Q: How does a small protein hold on to a surface where acidic side chains lie among tyrosines and leucines, so that covering the greasy parts also means taking water away from charges? That is the problem at this site on the protein export chaperone SecB from Paenibacillus.

The target sequence is: MKKQKMIKEYFYEDGSLRDIYIMHASQLDWESIFEYLDKNNIQYKITKDGELVNERAINQLMKLRQDYSLNISIDYKGISVSGYFYDADQIEFDIVPEQIQTEDAVDSLIEFMKDISKQINKEVILTEELDIENECFRVTPSGTINFL

The starting minibinder, of 93 residues, is: MKRFRLRVKPFDKDDGELRPVELDDEDADSLMRKLLKILYRQDARRVEARKDGDAVIAEATGDDPEEIAPKIFMRLLKILSGKDFEIEVEELD

A: Each round tests substitutions in the binder against the best design so far, called the reference. All structures and effects on binding come from computed models of the complex, not from measurement.

Q: What does I38L do, in the binder's first helix?

A: Predicted binding is much stronger, and this design becomes the reference. Both isoleucine and leucine rest against target L130, which binder K34 now touches too, while binder K37 and R41 lose some polar contacts. Leucine branches farther from the backbone and generally suits a helix better, so it may fit more comfortably, but the contacts alone do not explain so large a gain.

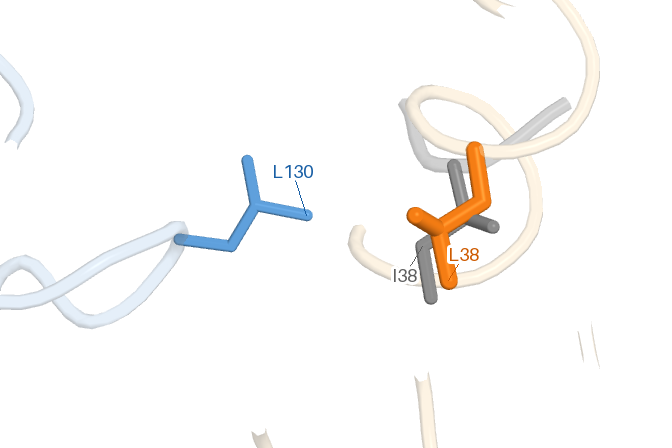
I38L beside target L130, with the old side chain in gray, the new one in orange and the target in blue. Throughout, dashed lines are the polar contacts of just the one model drawn; some don't hold up in repeat predictions, and the text doesn't count them.

Q: And S30K, earlier in that helix?

A: Predicted affinity is essentially unchanged, so the reference stays. The serine has no steady partner, whereas the lysine lies against target E133 and forms a salt bridge. Such a pair may barely repay the cost of shedding water and restraining a flexible side chain.

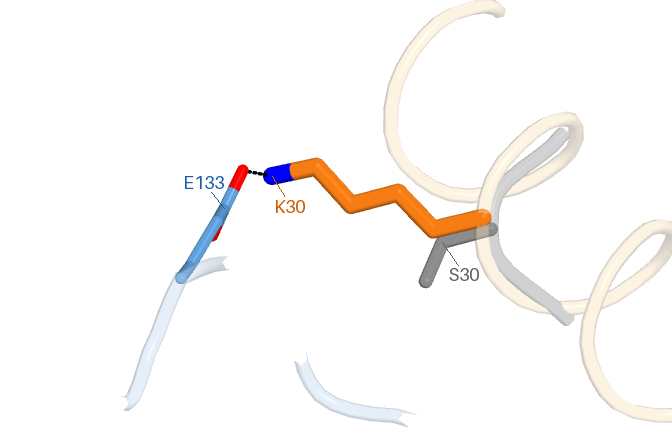
S30K with target E133.

Q: What about K37R+R41T, both in the first helix?

A: The modelled interaction gets far weaker, and the pair is dropped. In the reference, binder K37 forms a salt bridge with target E92, while binder R41 pairs with target D94 and E129 and hydrogen-bonds to Y86. The variant cannot be placed reliably on the target, so its contacts are unknown, and neither substitution can be blamed alone.

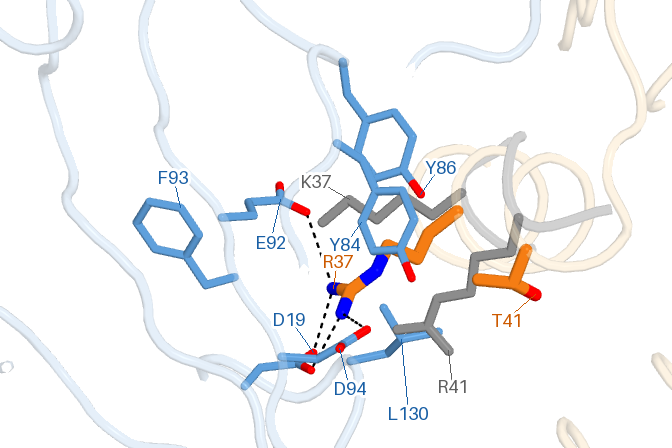
K37R+R41T among target residues including Y84, Y86, E92, D94 and L130.

Q: How does K37W fare alone?

A: Predicted affinity falls sharply, so lysine stays. Tryptophan keeps the packing against target Y86, E92 and L130 and adds Y21, but it cannot form the salt bridge to E92. Covering that carboxylate without a countercharge probably costs more than the extra packing returns.

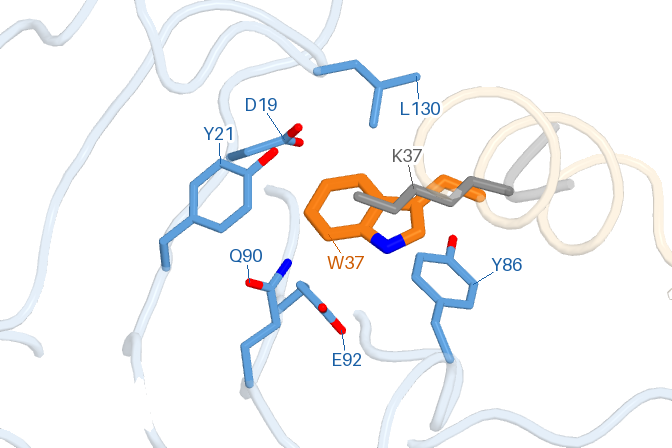
K37W with target Y21, Y86, E92 and L130.

Q: What happens with R41I?

A: Predicted binding is much weaker, and the reference stands. Isoleucine still touches target Y84 but gives up arginine's contact with L130, hydrogen bond to Y86 and salt bridges to D94 and E129. Binder K37 picks up target D19 and D94, apparently without making up the loss.

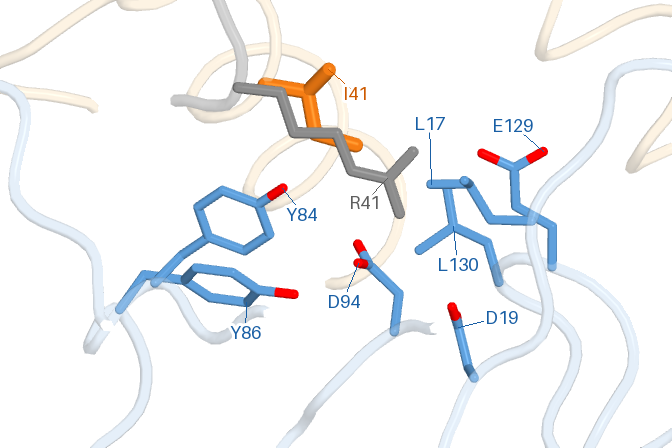
R41I with target Y84, Y86, D94, E129 and L130.

Q: And reversing the charge there, with R41E?

A: Again the modelled interaction gets far weaker, so arginine remains. Glutamate keeps the contact with target Y84 but puts a negative charge near D94 and E129. Repulsion may contribute, though the result with neutral isoleucine suggests that losing arginine's interactions is damaging enough.

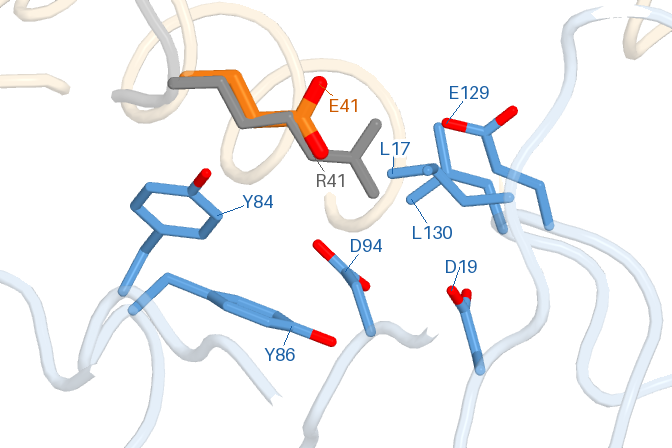
R41E with target Y84, D94 and E129.

Q: What comes of two loop substitutions, D43G+S81K?

A: Predicted affinity rises, and both join I38L in the new reference. Glycine gives up the aspartate's hydrogen bond to target S69 and only grazes that residue. Position 81, formerly without a steady partner, gains a salt bridge to target E128, and binder R45 now leans on target Q66. The new charge pair, a more adaptable loop or both could be responsible.

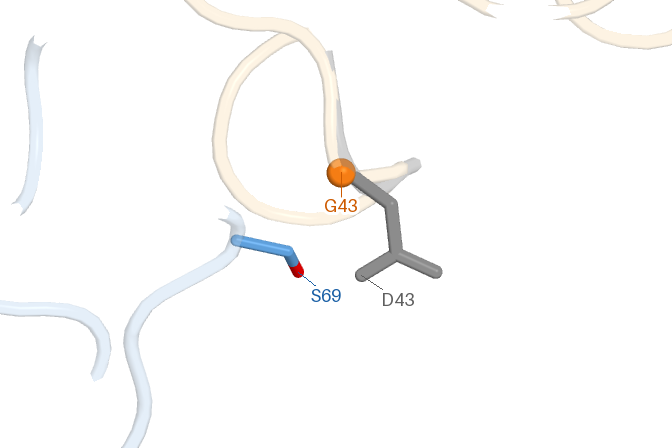
D43G beside target S69.

Q: Back in the first helix, what does L38Q+Y40M do?

A: It makes predicted binding far weaker and is not kept. Glutamine still meets target L130 and adds a hydrogen bond to E129, while methionine touches target R65 and Y86 as the tyrosine does. Binder R45 loses its contact with target Q66. A polar amide beside L130 or the missing aromatic ring might be costly, but this round cannot separate them.

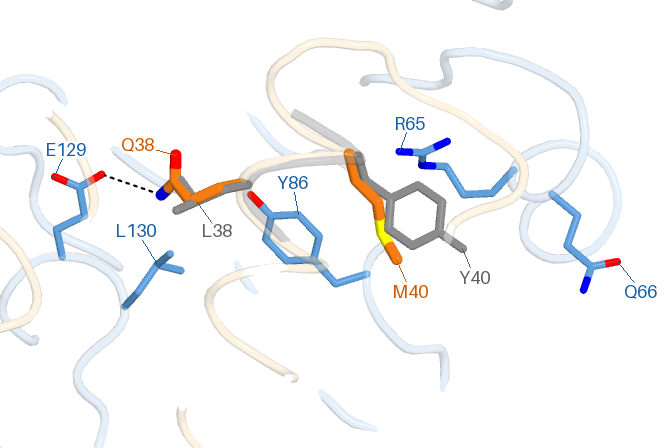
L38Q+Y40M with target R65, Q66, Y86, E129 and L130.

Q: How does S30K behave on the present reference?

A: The modelled interaction is about as strong as before, and serine is retained. Lysine again turns an unengaged position into a salt bridge with target E133, so in both backgrounds that added contact brings no clear benefit.

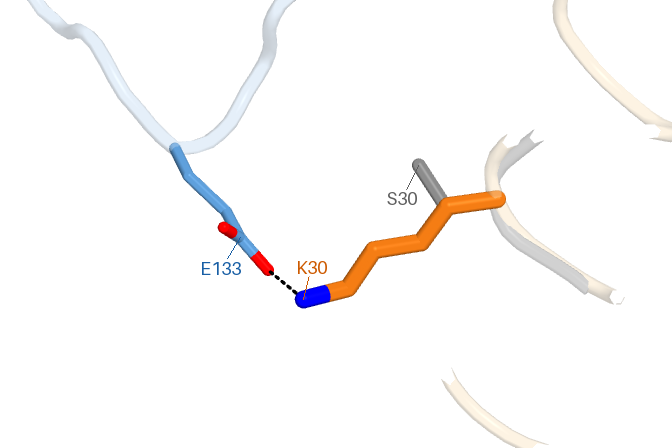
S30K beside target E133.

Q: What about R41L+R46I?

A: There is a steep fall in predicted affinity, and both are discarded. In the reference, binder R41 meets target Y84 and E129, while loop residue R46 makes a backbone hydrogen bond with target Q66 and a salt bridge with D67. The variant has no trustworthy bound arrangement to inspect. The loss fits the earlier replacements of R41, but the share due to R46I is unknown.

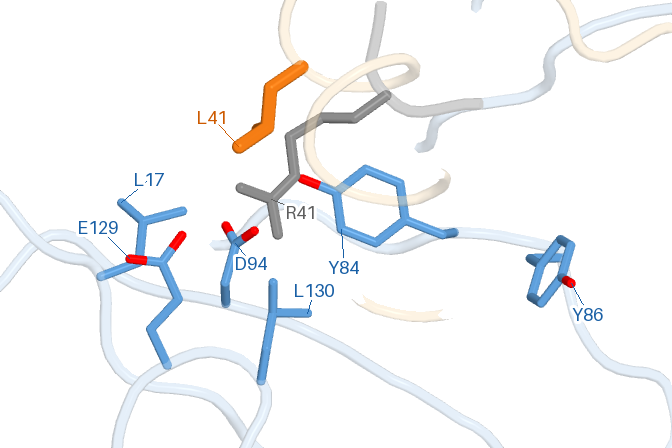
R41L with target Y84, Y86, D94 and E129.

Q: And V21L, in a binder loop?

A: Predicted binding holds level, leaving the reference as it is. Neither valine nor leucine makes lasting contact with the target, so the extra carbon presumably has nothing there to act on.

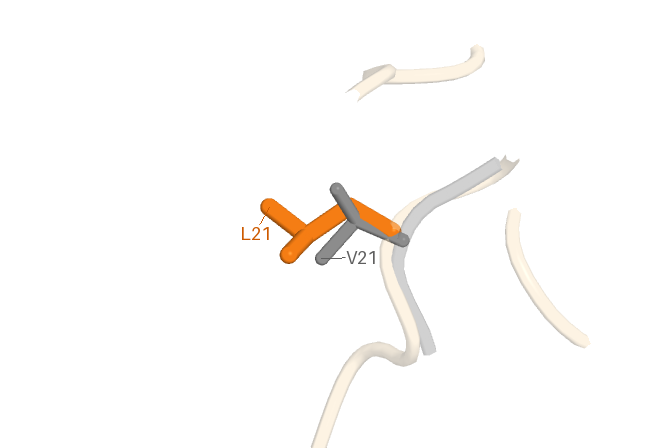
V21L, with no target residue near enough to draw.

Q: What does K51Q+T61I do, in the third and fourth strands?

A: It leaves predicted affinity about the same and is not carried forward. One substitution removes a charge and the other a hydroxyl, but neither position steadily engages the target before or after.

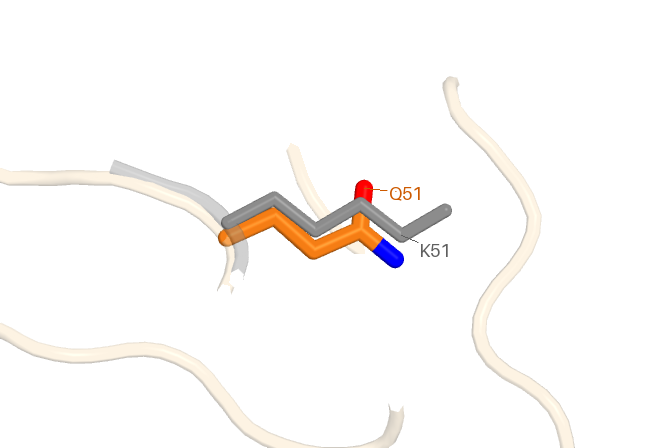
K51Q, with no target residue within drawing range.

Q: And D15G+M74K, in a loop and the second helix?

A: The modelled interaction shows no real change, so the reference holds. Old and new residues alike lack steady target contacts. The binder becomes more positive, which suggests that net charge alone does little, even against an acidic target.

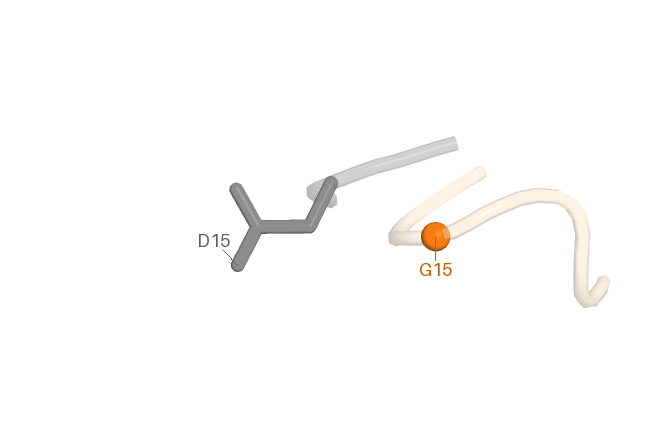
D15G, with the old binder laid onto the new pose and no target residue close enough to show.

Q: What happens with L38F+K81R?

A: Predicted binding is weaker, and the pair is set aside. Phenylalanine sits against target L130 as leucine does, while the salt bridge from position 81 moves from target E128 to D131. Binder K37 and R41 gain contacts, but binder R45 loses target Q66. The larger ring may shift the fit, though this round alone cannot assign the cause.

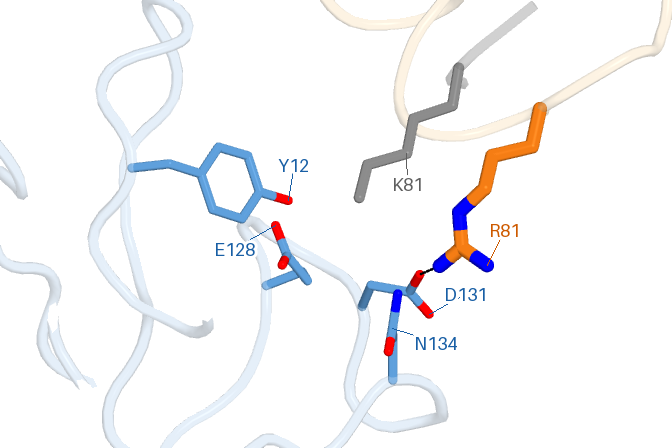
K81R with target Y12, E128, D131 and N134.

Q: How about Y40E+K78H, one in each helix?

A: Predicted affinity falls a long way, so neither is adopted. Glutamate trades tyrosine's packing against target R65 for a salt bridge and still touches target Y86. Histidine rests on target S16 in place of lysine's hydrogen bond to the backbone of target D14. Binder R45 also loses contacts with target Q66 and the D67 backbone. A charge pair may be a poor substitute for the ring, but either substitution could drive the loss.

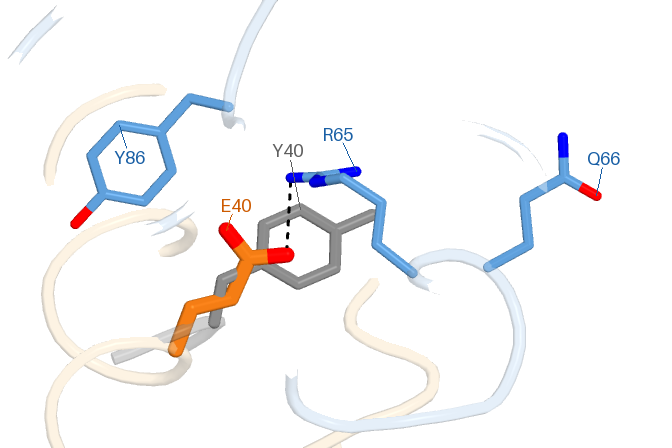
Y40E with target R65, Q66 and Y86.

Q: What does G43Y do?

A: The modelled interaction gets much weaker, and glycine stays. Tyrosine only brushes target S69 and N71, adding little to glycine's faint contact with S69. Meanwhile, binder R45 and R46 lose their hydrogen bonds to the target backbone at D67 and Q66. A bulky residue here probably disturbs the loop that positions those arginines.

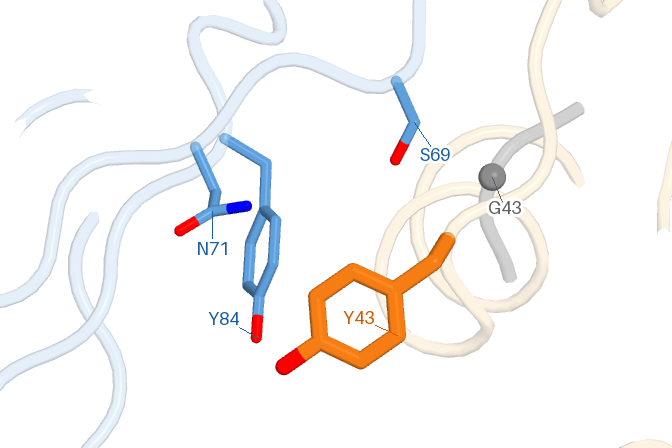
G43Y with target S69, N71 and Y84.

Q: And K81R by itself?

A: Predicted binding is much the same, so the reference keeps lysine. Either side chain forms the salt bridge with target E128. This points to phenylalanine, alone or in combination with the arginine, as the likely source of the loss with L38F+K81R.

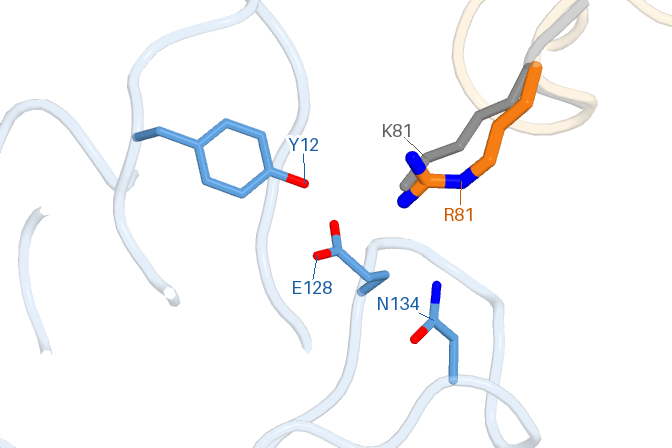
K81R with target Y12, E128 and N134.

Q: Which design comes out best overall?

A: It is I38L+D43G+S81K, with predicted binding far stronger than at the start and a confidently modelled interface.

Its sequence is: MKRFRLRVKPFDKDDGELRPVELDDEDADSLMRKLLKLLYRQGARRVEARKDGDAVIAEATGDDPEEIAPKIFMRLLKILKGKDFEIEVEELD

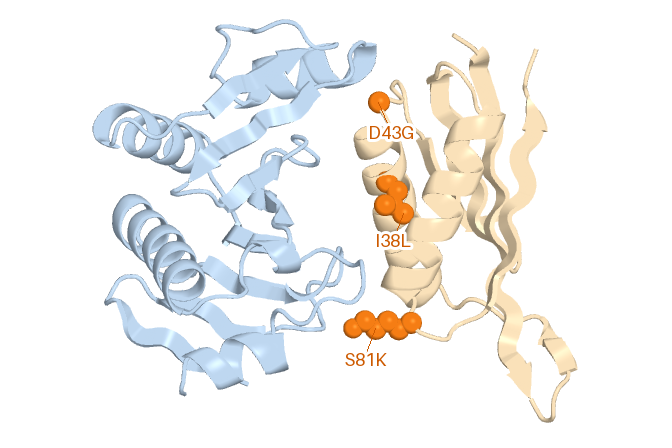
The whole final complex, with the target pale blue, the binder pale orange and the side chains that differ from the start as orange spheres.

Q: So what does this target want from a binder?

A: The predictions favor positive side chains placed at particular target carboxylates, around a small patch of close packing. The binder's first helix carries the core. K37 pairs with target E92, and R41 reaches target Y84 and E129. L38 joins binder K34 and I79 around target L130, and leucine is clearly preferred to isoleucine at 38. Binder Y40 lies against target R65 and Y86 and seems worth keeping aromatic, although its replacements come only in pairs.

Around that core, the favored design has glycine at 43, with R45 and R46 holding the target's Q66 and D67. Binder R75 pairs with target E129, binder K78 bonds to the backbone of target D14, and either lysine or arginine at 81 can meet target E128.

The predictions argue against tryptophan at 37, replacing R41 and putting a bulky ring at 43. Less certainly, they disfavor polar or aromatic residues at 38. An extra salt bridge from position 30 and substitutions away from the interface make little difference to predicted affinity.